The starting design was a 70-residue minibinder modelled against the ADP-ribose pyrophosphatase YjhB, a NUDIX family protein from Longispora. It sat with its first strand paired along a strand of the target and its first helix lying across the neighbouring surface.

Target sequence: MDHLTDPAHQLRVTGRAVLFHEGAVLLTASGPESDLWHLPGGGLDPGETAAAATVRELREETSLDVVLAELTFVRETSYPLAGGSHRHRIDVVFTATTSEPLTARLGPQPGHTTAVAWIGLESLAELDLRPPELAWLLPRLAAGEPVPRYLTDTETGHQTDQPEAGTR

Starting binder sequence: MKKKRKFTIKIPINIDDKEEIEEVLEYLAQIKLKILKKLKKKGIDPKKAKIKRSKDGKYAILEIIWEEEE

Predicted structure:
Amino acid sequence: MDHLTDPAHQLRVTGRAVLFHEGAVLLTASGPESDLWHLPGGGLDPGETAAAATVRELREETSLDVVLAELTFVRETSYPLAGGSHRHRIDVVFTATTSEPLTARLGPQPGHTTAVAWIGLESLAELDLRPPELAWLLPRLAAGEPVPRYLTDTETGHQTDQPEAGTR
Amino acid sequence: MKKKRKFTIKIPINIDDKEEIEEVLEYLAQIKLKILKKLKKKGIDPKKAKIKRSKDGKYAILEIIWEEEE
């Protein structure tokens, strides 16, 4: 039995991008009040690498064409879903650049994304960030300081990454 | 010792789309109110709390500035 296709074990891989511009970082919002803030990106289509998915999702969500630079970190978590199944999620995060940062706007296929914004790095602590580690990770990365390359839950803690359903 | 804090968010707008502009300005007003409510619970009056459009008209900008202990 292939556990990757078992409905009780849901594997989701995403590609995400970090873009900085003039002391700000590009974030996307979701949720019914447009108040859950994420790095732009999303899940892989069949046959995609995480890098390819990231470039595609940035165009779809933010209208930006980006060039990926380096892998910055991978985040891994697992959490239960309604009905007793689990979602295992792996987020692959790249730094990226764009030649036209001021053209960022909601894209043609935004999915669950309801807003696109340049957020000042010193403003991150005031937002509901998903995951919350972005509040300290992103300023360190922007300053060229070391960040952990692999992030995971320490035990079974799922409080910060338990959405109701659906994909990002 | 008080430290200066700043909240800044820039949201793109289409200068020719009045409905979109109004929706974005209302959204920023909601964000502004949430942050001001948090500051009021801390006993903080902001030095600045302003929504404006960028000079080129392509962005709506919320900026809030305050001082906080430590």

Binder Thr8 and Lys10 made the strand pairing, through main-chain hydrogen bonds to target Gly120 and Trp118. On the same binder strand, Phe7 rested against target Ser123, Glu126 and Leu127, Ile9 against Trp37, Ala117 and Ile119, and Pro12 against Ala104. From the binder helix, Tyr27 reached target Ser34 and Ala115, Lys34 paired with Glu33 and Asp35, and Lys38 hydrogen-bonded to the backbone of Glu126. The binder's third strand added Tyr59 at target Leu102 and Trp66 at Glu126.

All structures and outcomes here were computed, so each change in binding is a prediction rather than a measurement. Each step made a substitution in the working design, the best one so far, and was compared with it.

The first step, Asn14Asp in a binder loop, was strongly disfavored by the calculation. The asparagine had no consistent partner on the target, and the aspartate only grazed target Arg105. An acid near an arginine might look attractive, but no salt bridge formed, and the contacts did not explain so large a penalty. Asn14 stayed.

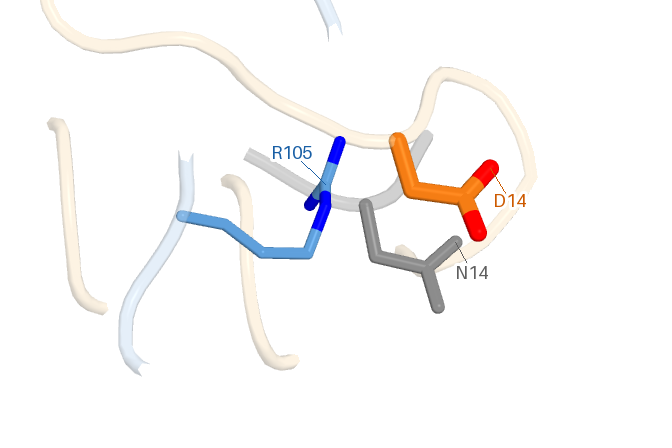
Asn14Asp near target Arg105, with the old side chain in gray, the new one in orange and the target residue in blue. Only one of the repeated predictions is pictured each time, with dashes for its possible hydrogen bonds; the text counts only contacts that most of the models share.

Ile9Tyr, on the first strand, underperformed badly in silico. Isoleucine had fitted against the hydrophobic patch of target Trp37, Ala117 and Ile119, whereas the tyrosine variant could not be placed reliably. A long ring ending in a hydroxyl was probably too much to accommodate so close to the paired strands.

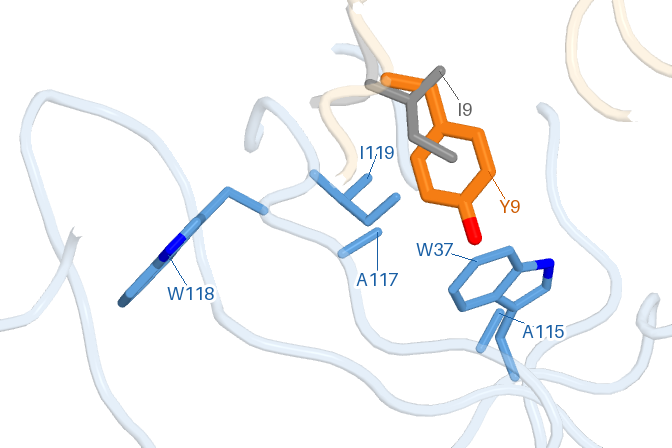
Ile9Tyr laid onto the earlier design's pose, with target Trp37, Ala115, Ala117, Trp118 and Ile119.

With Lys6Arg, earlier on that strand, predicted affinity was lower. Both side chains merely brushed target Glu122 and Ser123. Binder Lys38 even gained a salt bridge to target Glu126, so the contacts offered no clear reason for the decline. The starting sequence remained the working design.

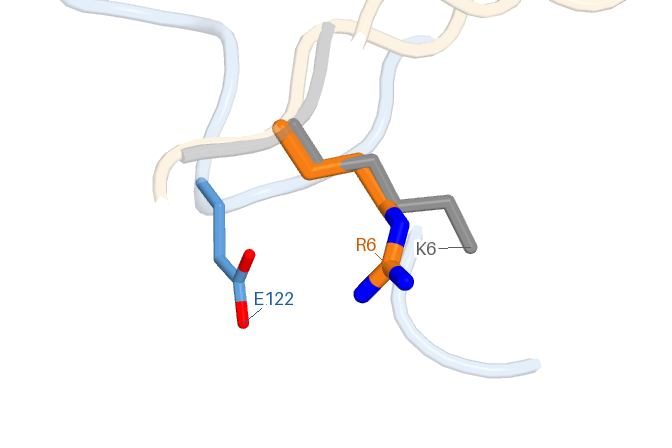
Lys6Arg beside target Glu122.

Lys42Arg, in the first helix, increased predicted affinity. The lysine had made no lasting contact, while the arginine formed a salt bridge with target Glu126. Its slightly longer reach and broad guanidinium group plausibly let it engage a carboxylate that lysine did not hold. Arg42 was carried forward.

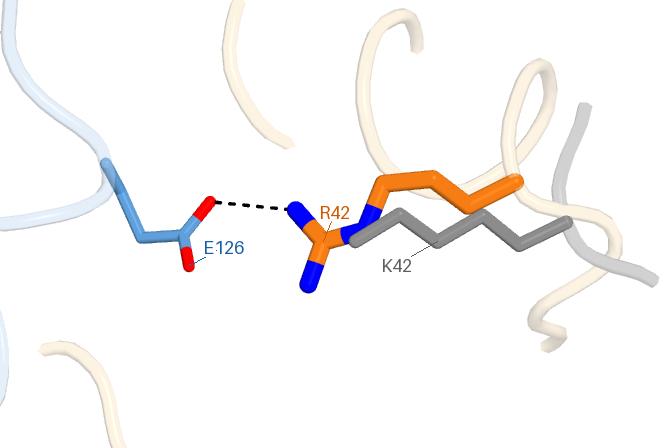
Lys42Arg with target Glu126.

Arg42Gln then lowered predicted affinity sharply. The neutral, shorter glutamine lost the salt bridge to target Glu126 and found no other partner. Binder Lys38 picked up a bridge to the same glutamate without rescuing the design, which suggested that the two pairings were not interchangeable. Arginine was retained.

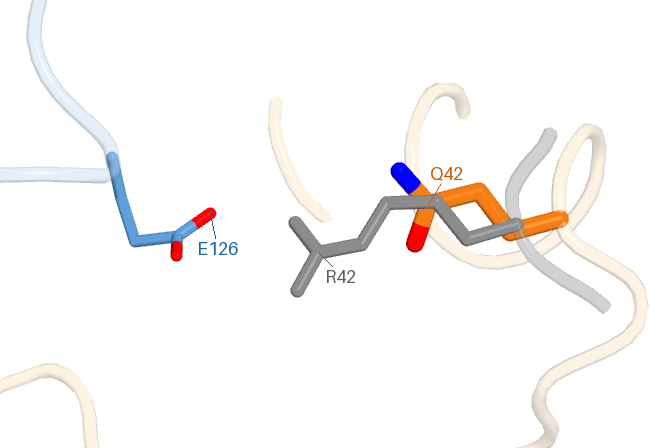
Arg42Gln with target Glu126.

Back on the first strand, Lys10Met was favored by the calculation. Lysine had contributed only its main-chain hydrogen bond to target Trp118. Methionine kept that bond and also laid its side chain against target Leu102 and Trp118, a nonpolar surface that presumably suited a flexible thioether better than a charged amine. The working design now carried Met10 and Arg42.

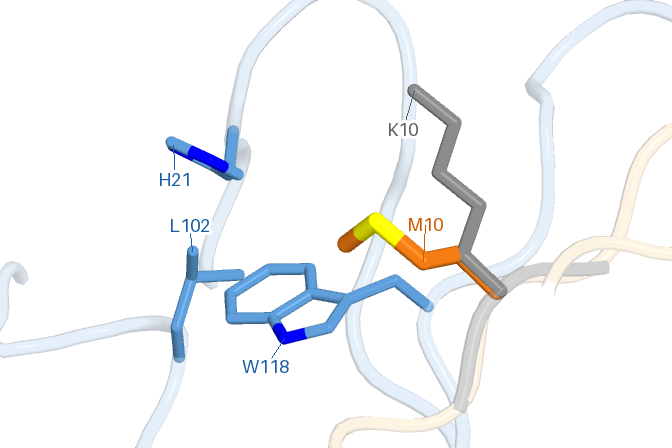
Lys10Met with target His21, Leu102 and Trp118.

Phe7Asn gave a much lower predicted affinity. The phenyl ring had covered target Ser123, Glu126 and Leu127; asparagine reached only Ser123, although it hydrogen-bonded there. Further along the strand, binder Ile9 lost target Trp37 and Ala117, and binder Met10 lost Leu102. Neither the new hydrogen bond nor a new contact between binder Tyr59 and target Trp118 made up the difference.

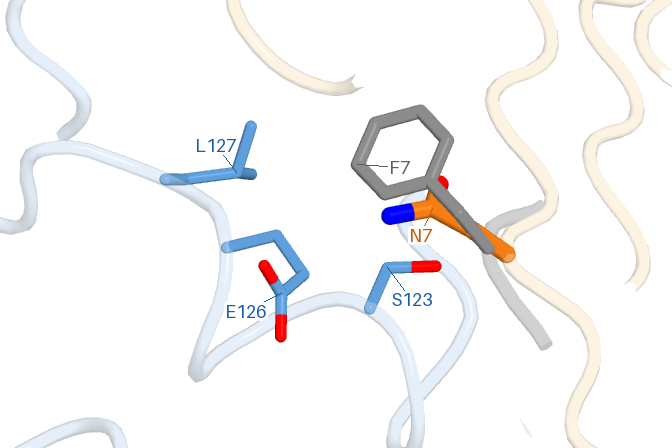
Phe7Asn with target Ser123, Glu126 and Leu127.

Phe7Thr was also heavily disfavored by the calculation. Threonine generally suits a strand, but it touched only target Ser123, and binder Ile9 and Met10 lost the same contacts as with asparagine. Together these steps suggested that the large ring both covered its own patch and helped seat the rest of the strand. Phe7 was kept.

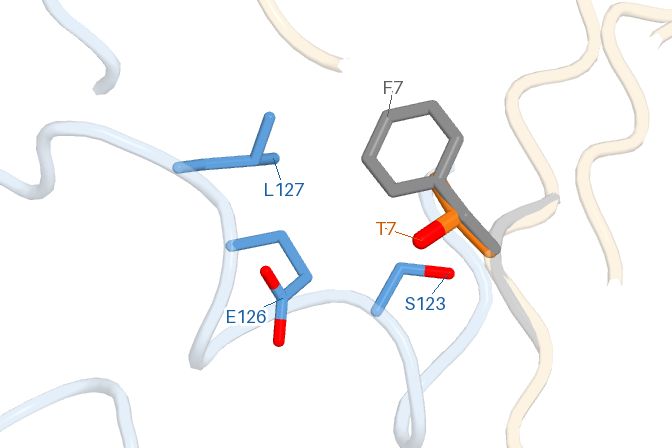
Phe7Thr with target Ser123, Glu126 and Leu127.

Ile9Phe decreased predicted affinity by a wide margin. The ring still met target Trp37, Ala117 and Ile119, but binder Met10 came away from target Leu102, and binder Tyr27 lost a contact it had by then made with target Trp37. Since phenylalanine has no hydroxyl, the likely problem shared with tyrosine was aromatic bulk, which may have held the neighbouring surfaces apart.

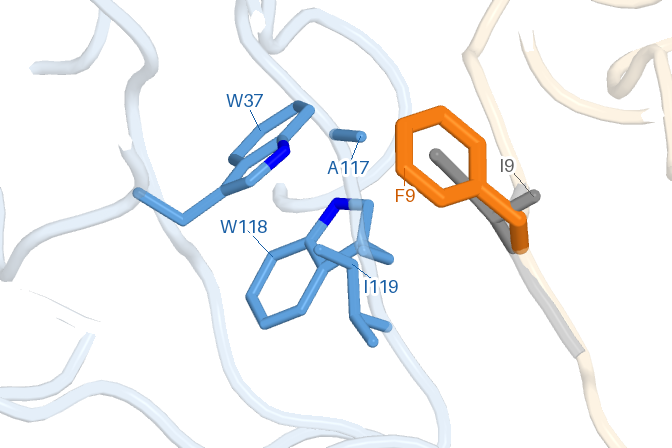
Ile9Phe with target Trp37, Ala117, Trp118 and Ile119.

Lys38Arg, in the helix, left predicted affinity essentially unchanged. Arginine made the same hydrogen bond to the backbone of target Glu126 that lysine had. Unlike at binder position 42, the exchange brought no new interaction, and the working design kept Lys38.

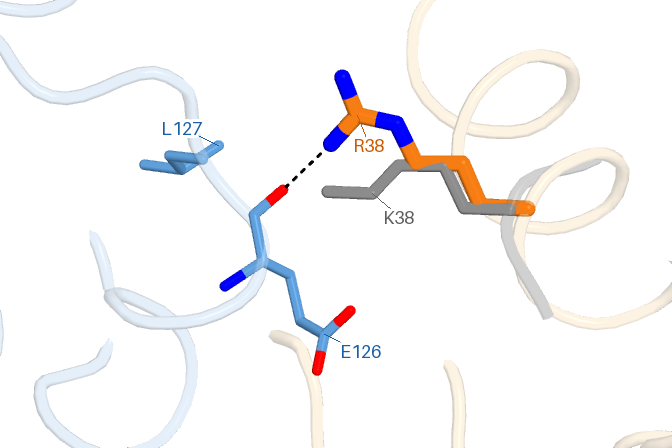
Lys38Arg with target Glu126 and Leu127.

One helical turn away, Lys34Asn underperformed in silico. Lysine had formed salt bridges with target Glu33 and Asp35, while asparagine made no persistent contact, probably because it lacked both the length and the charge for this acidic patch. Binder Met10 and Tyr27 also lost their contacts with target Leu102 and Trp37, respectively.

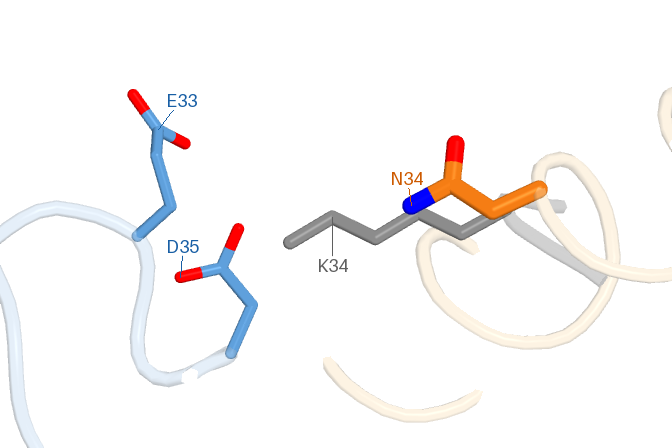
Lys34Asn with target Glu33 and Asp35.

Lys38Trp was strongly disfavored by the calculation. Lysine had donated a hydrogen bond to the main chain of target Glu126, but with tryptophan the model settled on no trustworthy arrangement of the complex. Given that arginine was tolerated, the site may accept a slender, flexible cation and have little room for a rigid indole.

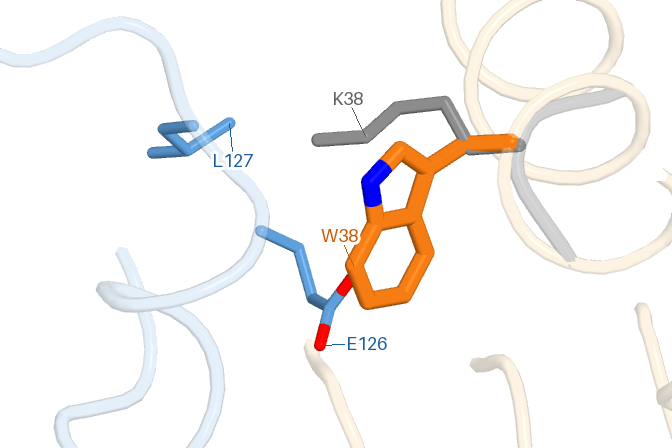
Lys38Trp laid onto the earlier design's pose, with target Glu126 and Leu127.

Tyr27Phe, also in the helix, performed about as well in silico as the working design. Removing the hydroxyl cost the hydrogen bond to the backbone of target Ser34, but the ring still lay against Ser34, Trp37 and Ala115. The hydroxyl therefore seemed dispensable. Binder Met10 also slipped off target Leu102, at no evident net cost. Tyr27 stayed.

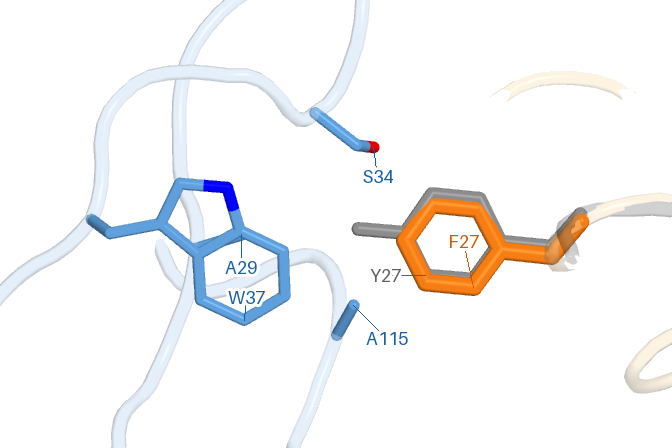
Tyr27Phe with target Ala29, Ser34, Trp37 and Ala115.

With Met10Val, predicted affinity decreased. Valine preserved the main-chain bond to target Trp118 but gave up the side-chain packing against Leu102 and Trp118, and binder Ile9 lost target Trp37 and Ala117. Being hydrophobic was apparently not enough at this position: lysine had offered length and valine a nonpolar surface, but methionine, which was retained, offered both.

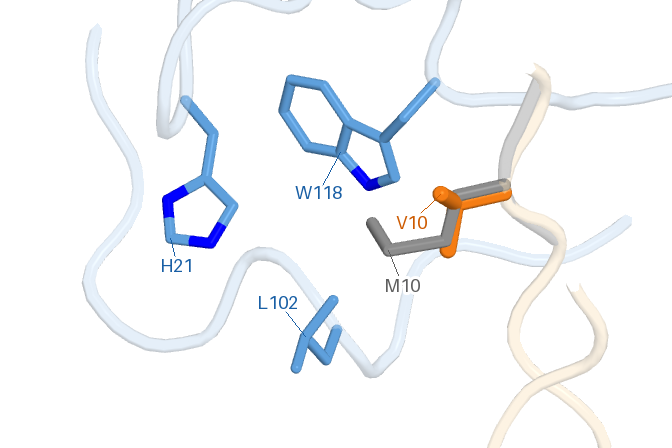
Met10Val with target His21, Leu102 and Trp118.

Tyr27Ala brought a large drop in predicted affinity. Alanine kept none of the ring's contacts with target Ser34, Trp37 and Ala115. Binder Met10 lost target Leu102, and a new contact between binder Ile35 and target Glu126 did not compensate. Set beside the phenylalanine result, this pointed to the aromatic ring as the useful part of Tyr27.

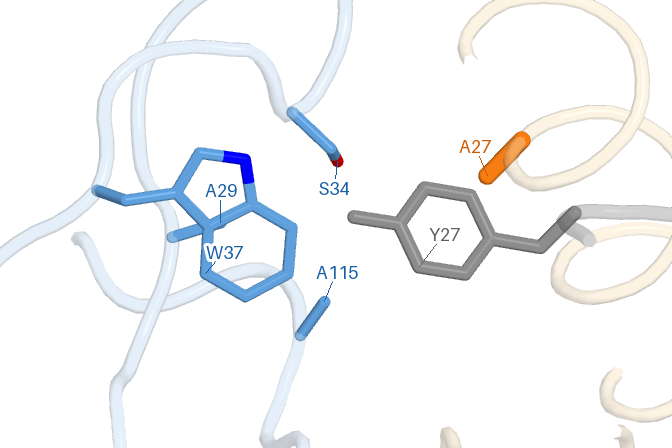
Tyr27Ala with target Ala29, Ser34, Trp37 and Ala115.

Lys6Pro greatly underperformed the working design in silico. Proline sat against target Glu122, which lysine had only skimmed, and binder Pro12 and Tyr59 gained contacts with target Arg105 and the Leu102 backbone. However, binder Ile9 lost target Trp37 and Ala117, and Met10 lost target Leu102. Proline restricts the backbone and has no amide hydrogen, so it may have distorted the pairing strand.

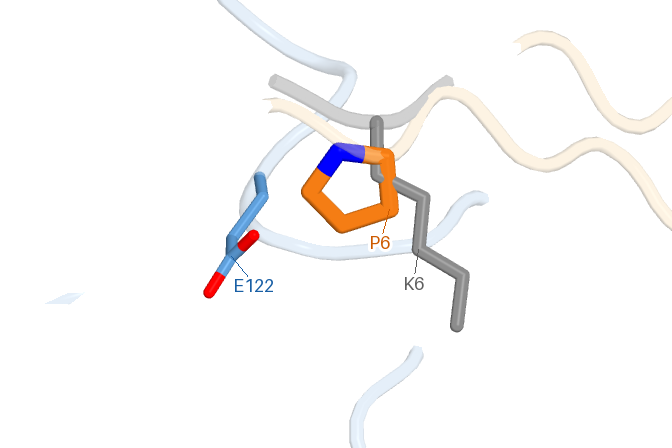
Lys6Pro beside target Glu122.

The best design overall was therefore Lys10Met/Lys42Arg. Its predicted affinity was much higher than that of the start, and its interface was modelled with confidence.

Final binder sequence: MKKKRKFTIMIPINIDDKEEIEEVLEYLAQIKLKILKKLKKRGIDPKKAKIKRSKDGKYAILEIIWEEEE

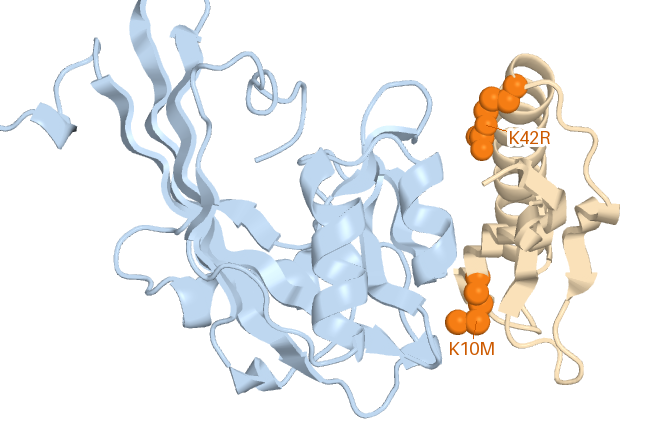
The whole final complex, with the target in pale blue, the binder in pale orange and the side chains from Lys10Met/Lys42Arg as orange spheres.

For this target, the predictions favored a binder strand that paired through positions 8 and 10 with target Gly120 and Trp118 and carried hydrophobic side chains of particular sizes. That meant a phenyl ring at 7 for the surface around target Leu127, a compact isoleucine at 9 for target Trp37, Ala117 and Ile119, and a long nonpolar methionine at 10 for target Leu102 and Trp118. On the binder helix, they favored an aromatic ring at 27, with or without a hydroxyl, and lysine at 34 for target Glu33 and Asp35. Target Glu126 was best served by lysine or arginine at binder position 38 for its backbone and arginine at 42 for its carboxylate.

The predictions argued against small polar residues at binder position 7, aromatics at 9, tryptophan at 38, and shortened side chains at 10, 27, 34 or 42. They also disfavored proline at 6 in the pairing strand and, for less clear reasons, arginine at 6 and aspartate at 14.